The target is a beta-lactamase hydrolase domain-containing protein from Nostoc.

Target sequence: MINAIQINEYLTTTGQVIPKQLEQAIQEGFKSVLNLRSPDELGFSQDEQKVAEALGLHYTNVPLKVDLKNLNEEAITKILRTLEQIPKPAVVHCAAGMRYRLELHS

Starting minibinder sequence: MREIKRLRVEAESFEDVVIQIIFIILDVDERGGSKVPEDLVFSKEEIDDNNVILTIDTKDFTYIFDINEDEDVVVMRAIVKEKEEEQ

Backbone model:
Amino acid sequence: MINAIQINEYLTTTGQVIPKQLEQAIQEGFKSVLNLRSPDELGFSQDEQKVAEALGLHYTNVPLKVDLKNLNEEAITKILRTLEQIPKPAVVHCAAGMRYRLELHS
Amino acid sequence: MREIKRLRVEAESFEDVVIQIIFIILDVDERGGSKVPEDLVFSKEEIDDNNVILTIDTKDFTYIFDINEDEDVVVMRAIVKEKEEEQ
Repeated sequence: MINAIQINEYLTTTGQVIPKQLEQAIQEGFKSVLNLRSPDELGFSQDEQKVAEALGLHYTNVPLKVDLKNLNEEAITKILRTLEQIPKPAVVHCAAGMRYRLELHS
Repeated sequence: MREIKRLRVEAESFEDVVIQIIFIILDVDERGGSKVPEDLVFSKEEIDDNNVILTIDTKDFTYIFDINEDEDVVVMRAIVKEKEEEQ
């Protein structure tokens, strides 16, 4: 499988995927890929959709471009609704992937 | 309201912070890829040029995300509170 962080039974997150990782995802039973990168950003994979769909993965691109001032409800709810609708298990990716998460359980 | 979860995230981008916000909501509000929490109420308070507090209310929970930009790093402190049953 790809270098990824499993969030729950149905969702896994990672950084930018290459075709070999998409092949691995289908072999591991993933049904879809959600690409959060913007088509105009450096390193966006122009052929990812074609490769994913050729392998039998459902592909969705929801560009996520946010900063401190433009972070808003629409950005968050659009991704949440997309995740609800796409086939699972799903891979969700951005450019670099999740750096880390510190949990302090109470 | 009762605090049920508290965590701190450090990321190099706001996109990573947004992804974490989404996964926290999905982890807490019973999703696993099946449902969006209903009745989301979103509010945003700009504390200063480098600090925003984002509050998200769902039927059963309140999420408070205190987001700070500090040099090359975005730091988020998240608190999740469970709403009391009112029947």

All structures and binding effects described here are predicted by computation, and none has been measured.

The first design carries the swap G32T and is predicted to bind about as tightly as the start. In the binder's first helix, G32 only grazes target N8 and Y10, and threonine makes no lasting contact, so little seems at stake. The starting design remains the running best.

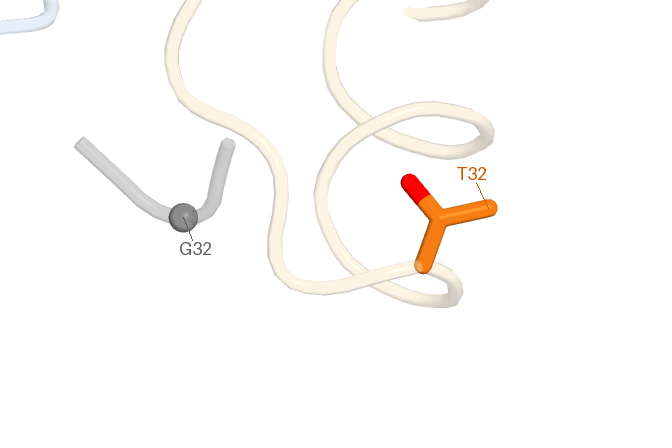
G32T, with the old binder laid onto the new pose, the old side chain gray and the new orange; target residues, otherwise blue, are too distant to be drawn. Throughout, dashed lines are the polar contacts of just the one model drawn; the discussion ignores those that don't recur across predictions.

Combining E10Q, E12W and D27W is computed to be strongly unfavorable, and the swaps are dropped. Binder loop residue E12 gives up a salt bridge with target R99 for a tryptophan that merely brushes Y100. On the binder's first strand, position 10 stays marginal. In the helix, W27 gains contact with target I7, but binder E15 now lies near the like-charged target E41. Poorer electrostatics may contribute, though no single swap can be blamed.

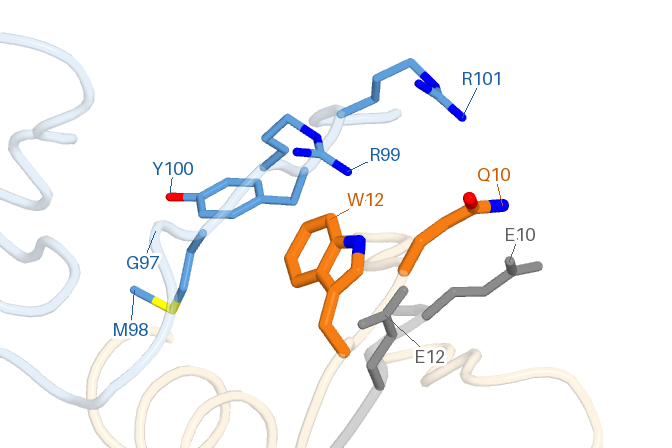
E12W and E10Q beside target residues G97 to R101.

With E3Y and K44N, predicted binding is essentially unchanged, and neither is kept. Binder position 3 stays clear of the target in either form. On the second strand, K44 hydrogen-bonds to the backbone of target K69 and L71, whereas the shorter asparagine scarcely reaches L71. Those bonds appear dispensable in this setting.

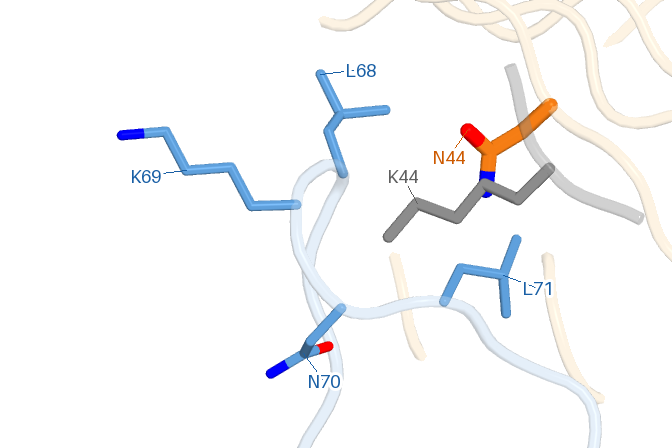
K44N with target L68, K69, N70 and L71.

The design with R6Y, Q20F and V52I is about as likely to bind as the running best, by the model. On the first strand, Y6 rests against target H105, which arginine only skims; in the helix, F20 adds target I7 to the existing M98 contact; and on the third strand, I52 meets target L68 as valine does. The extra packing brings no evident benefit, and the design is set aside.

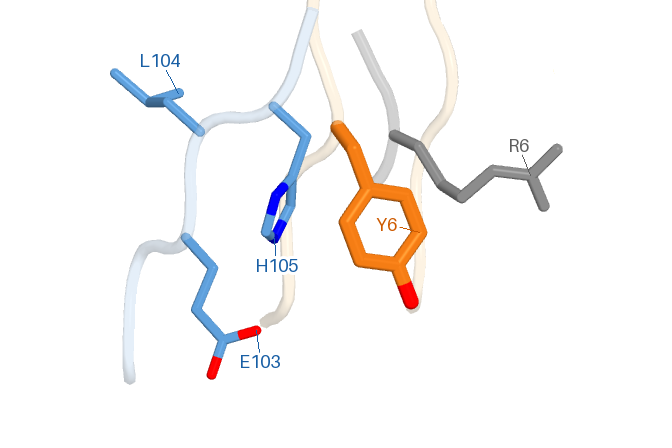
R6Y alongside target E103, L104 and H105.

Q20M, F42W and K44A give a design predicted to bind more weakly, so it is discarded. M20 spreads across target I7, M98 and Y100. On the binder's second strand, however, W42 trades target I76 for L71, and A44 cannot make lysine's hydrogen bonds. The salt bridge from binder E12 to target R99 also disappears, while binder R8 approaches the positive target R101. Since the K44N design does without the lysine's bonds, their loss alone is an unlikely explanation.

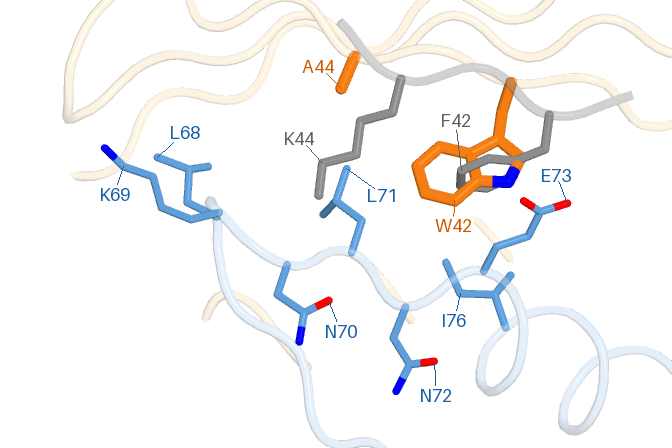
F42W and K44A with target L68 to E73 and I76.

On its own, V36N is computed to be neutral and is not carried forward. This binder loop valine lies against target L80 and E84, which the polar asparagine leaves. Neighboring binder P37 picks up target T77, perhaps offsetting the loss.

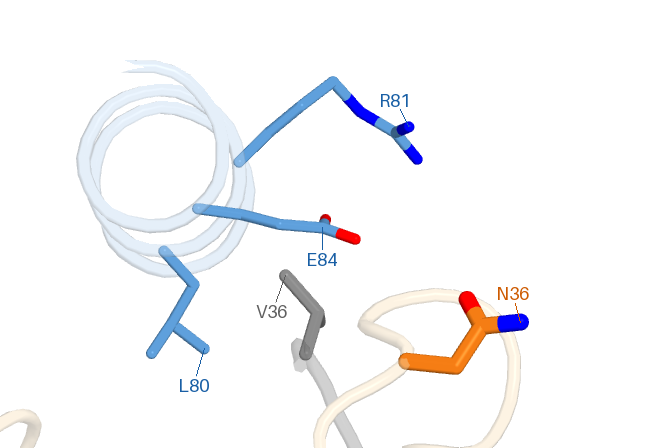
V36N near target L80, R81 and E84.

Pairing G32Y with V36K leaves predicted binding about the same and the running best in place. Neither new side chain holds onto the target, so valine's contacts with target L80 and E84 are again lost, while binder E3 and R6 gain target S106 and L104, respectively. Binder positions 32 and 36 look peripheral.

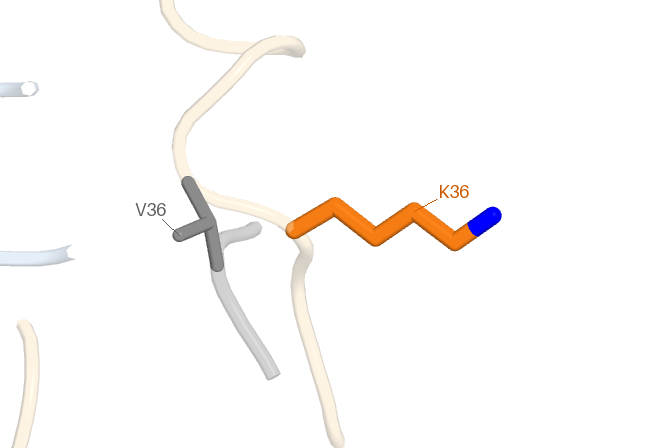
V36K, with the old binder laid onto the new pose and no target residue near enough to draw.

E15Q and F23L together make binding neither more nor less likely, by the model, and are not retained. In the helix, Q15 stays against target L64 and adds a hydrogen bond to its backbone. L23 keeps target I7 and T13 but lets go of M98, and the binder's first strand gains contacts. An aromatic ring seems unnecessary at position 23.

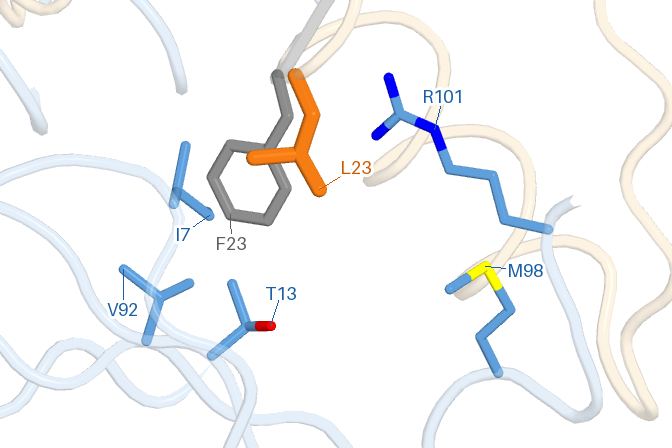
F23L among target I7, T13, V92, M98 and R101.

The combination of R6V, Q20M and G32L is computed to make little difference, so the running best stands. V6 settles against target E103, M20 keeps glutamine's contact with target M98, and L32 finds no partner. The salt bridge between binder E12 and target R99 is lost without a net penalty, which cautions against blaming that bridge alone for the large predicted loss in the E12W design.

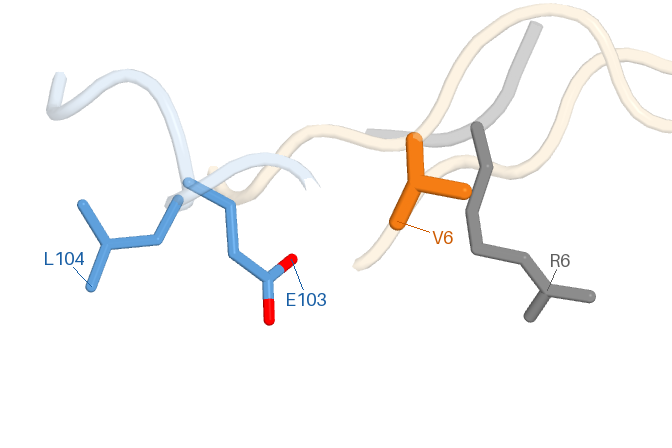
R6V next to target E103 and L104.

A design bearing R6E and F23L is predicted to bind about as well as the running best and is not adopted. E6 pairs its backbone with target L104 and H105, where arginine has only a glancing contact, and binder E10 pairs with the backbone of target R99. L23 again holds target I7 and T13 without M98. The contacts do not explain why the added pairing yields no gain.

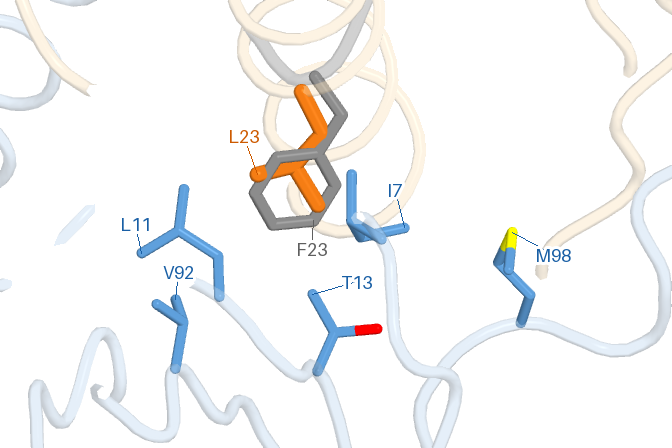
F23L with target I7, L11, T13, V92 and M98.

Swapping in I19F and F42R makes the design less likely to bind, by the model, and both are dropped. In the helix, F19 retains target L36 and C94 and adds V92 and M98. R42, however, loses phenylalanine's hold on target E73 and I76, and forms no salt bridge with that glutamate. The missing hydrophobic contact is a plausible cause, although a ring at position 19 could also be too bulky.

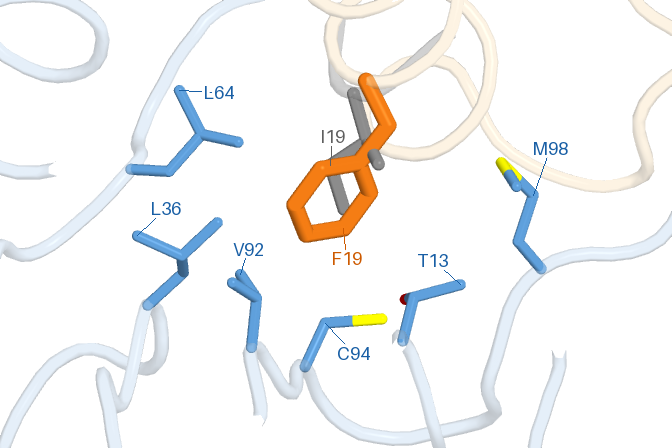
I19F among target T13, L36, L64, V92, C94 and M98.

E3Y, K5R and E10N are together computed to be neutral, leaving the running best unchanged. All lie on the binder's first strand. Positions 3 and 5 engage the target neither before nor after, and N10 only brushes target Y100, much as glutamate brushes R99 and Y100.

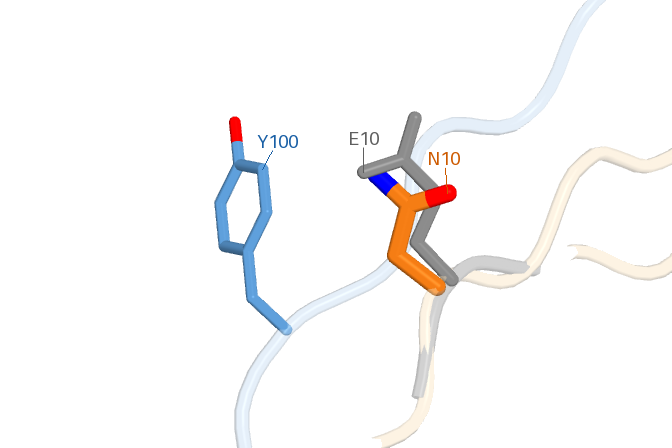
E10N beside target Y100.

The single swap L26F is computed to be favorable, and this design becomes the running best. Leucine at this helix position contacts only target L80, whereas phenylalanine also reaches L11, L83, E84 and K88. The larger ring probably fills a leucine-rich patch more completely. Binder F23 also gains target L11 and L83, and binder V18 gains target L71, suggesting that the helix seats more closely.

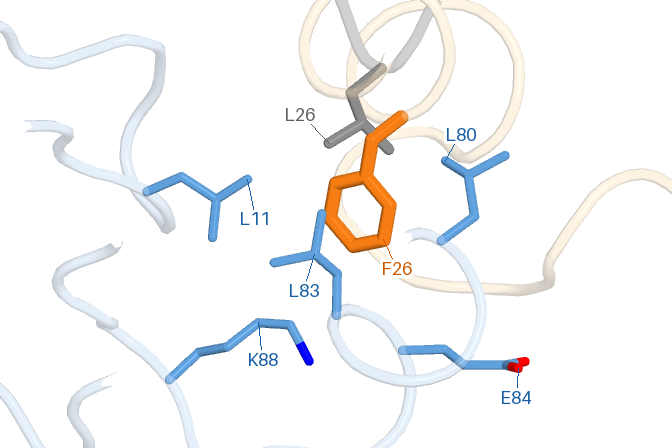
L26F with target L11, L80, L83, E84 and K88.

Adding D16L, F23Q and V36F to the L26F design is predicted to weaken binding, so they are not kept. In the running best, F23 contacts target I7, L11, T13, L83 and V92; glutamine retains only I7. Helix position 16 shifts from target G97 to C94 and M98, while F36 keeps target L80 and E84 but loses R81 and a hydrogen bond to E84. A polar amide probably suits the largely hydrophobic site of position 23 poorly, though its effect is not isolated.

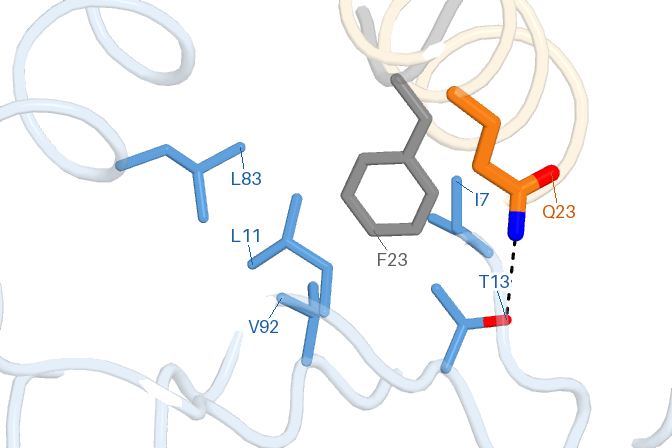
F23Q facing target I7, L11, T13, L83 and V92.

With F14L, I19Q and F23L, the design is predicted to bind more tightly and takes over as the running best. Q19 hydrogen-bonds to target T13 and lies against L36, V92 and C94, giving up L64. L14 keeps target V66, D67 and L68 but not L71, and L23 keeps target I7 and T13 from phenylalanine's wider set. Elsewhere, binder E10 gains a salt bridge with target R99, and binder D16 bonds to the backbone of target G97. Giving the threonine a polar partner may help, but the credit belongs to the three helix swaps jointly.

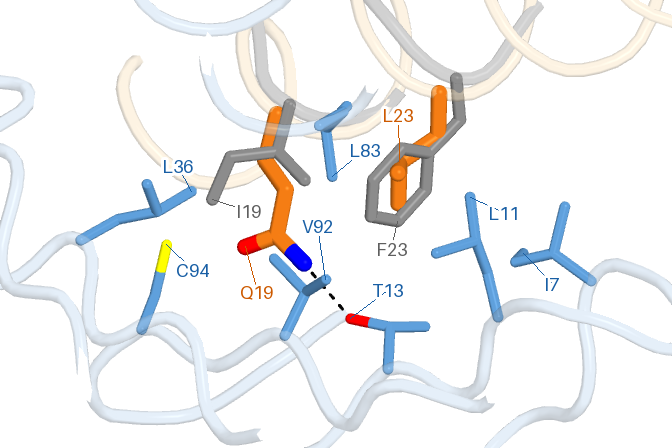
I19Q and F23L with target I7, L11, T13, L36, L83, V92 and C94.

R6F and L7Y together make binding more likely, by the model, and both join the running best. F6 preserves arginine's backbone hydrogen bond with target L104, though not its packing there, and Y7 lies on target R101 and E103 as leucine does. The gains appear earlier in the strand: binder E3 and I4 hydrogen-bond to target S106, and binder K5 meets target H105. Aromatic residues are well suited to beta strands, so the pair may steady a longer pairing with the target's C-terminal segment, outweighing the loss of binder E10's salt bridge.

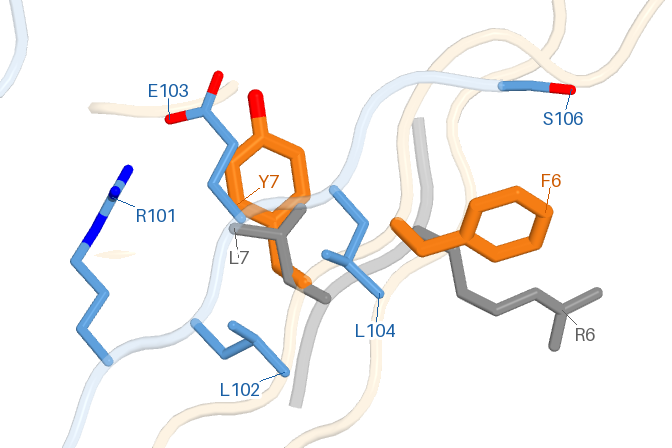
R6F and L7Y along target R101 to L104 and S106.

The pair R8F and Q20M is computed to be unfavorable and is rejected. In the running best, binder Q20 hydrogen-bonds to target R101, a bond that methionine forfeits while spreading over target I7, M98 and Y100. The backbone partner of binder position 8 changes from target L102 to R101. The strand also loses its bonds to target S106 and the salt bridge from binder K5 to target E103, suggesting that it has slipped out of register.

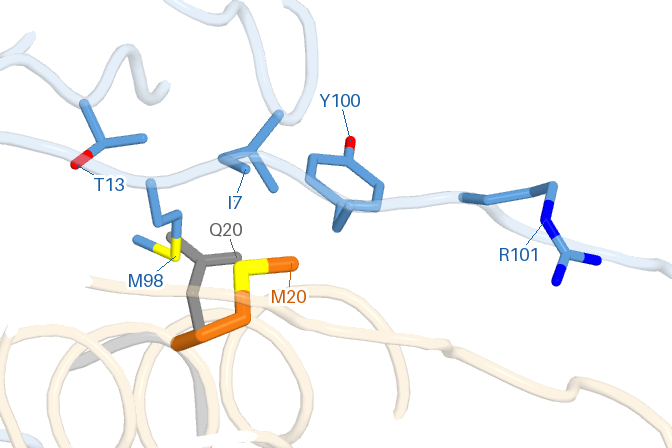
Q20M among target I7, T13, M98, Y100 and R101.

A design combining R8F, E15Q and Q20M is predicted to bind more weakly than the running best, which stays. The same strand shift and losses recur. In addition, binder E15 lies along target L64 to V66 and bonds to the backbone of V66, whereas Q15 makes only faint contact. Because E15Q appears in an earlier neutral design, any cost of its own may depend on context.

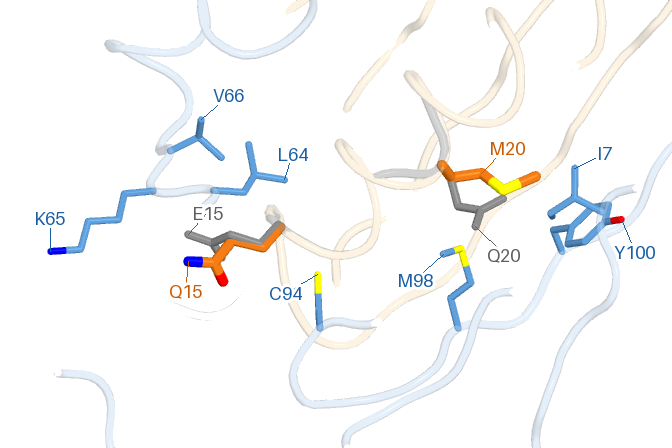
E15Q and Q20M with target I7, L64 to V66, C94, M98 and Y100.

R2P, Q20M and K44L leave the design less likely to bind, by the model, and are not carried forward. On the first strand, P2 loses arginine's slight contact with target S106, and on the second, L44 replaces hydrogen bonds to the backbone of target L68, K69 and L71 with packing against K69. M20 again lacks the bond to target R101, and the first strand again loses its bonds to target S106 and its salt bridge with target E103. Q20M is common to all three designs with these losses, yet it also appears in a neutral design, so glutamine may matter only once it bonds to R101.

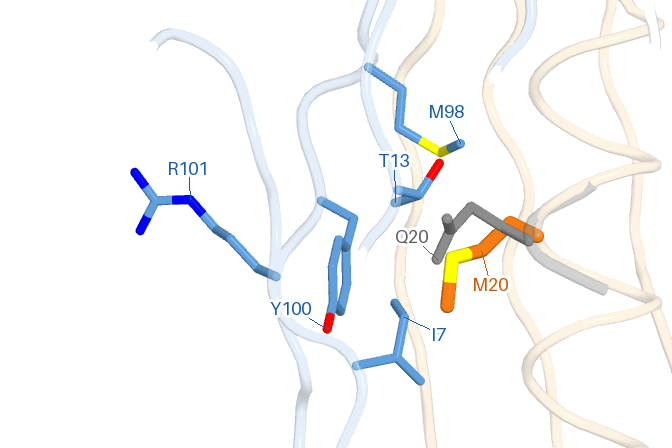
Q20M beside target I7, T13, M98, Y100 and R101.

The best design overall carries R6F, L7Y, F14L, I19Q, F23L and L26F. It is predicted to bind far more tightly than the start, and its interface is modelled with confidence.

Final sequence: MREIKFYRVEAESLEDVVQQIILIIFDVDERGGSKVPEDLVFSKEEIDDNNVILTIDTKDFTYIFDINEDEDVVVMRAIVKEKEEEQ

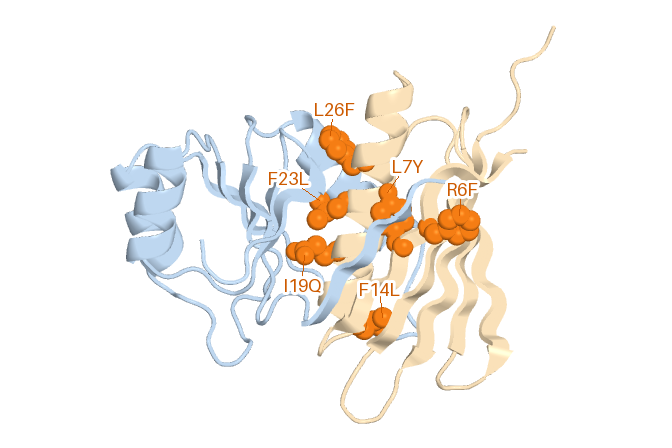
The whole final complex, with the target pale blue, the binder pale orange and the side chains that differ from the start as orange spheres.

Against this target, the predictions favor a helix with a mostly hydrophobic face and a few well-placed polar groups. The clearest preference is phenylalanine at binder position 26, against target L11, L80 and L83, the only gain traced to a single swap. Position 23 accepts leucine or phenylalanine against target I7 and T13, and leucine suffices at 14. Glutamines at 19 and 20 offer hydrogen bonds to target T13 and R101, although the evidence for each comes from combined swaps.

Beside the helix, the predictions favor a first strand paired with the target from R99 to S106, with aromatic residues at binder positions 6 and 7 and arginine retained at 8. They also support keeping binder F42 against target E73 and I76 and, less firmly, binder E12 beside target R99 and binder K44 at the target's L68 to L71 loop. The changes to avoid, each inferred from combinations, are a polar residue at 23, arginine or tryptophan at 42, tryptophans at 12 and 27 together, and methionine at 20 once the strand is paired. Swaps at 32 and 36 bring no predicted gain, and extra contacts alone do not ensure one.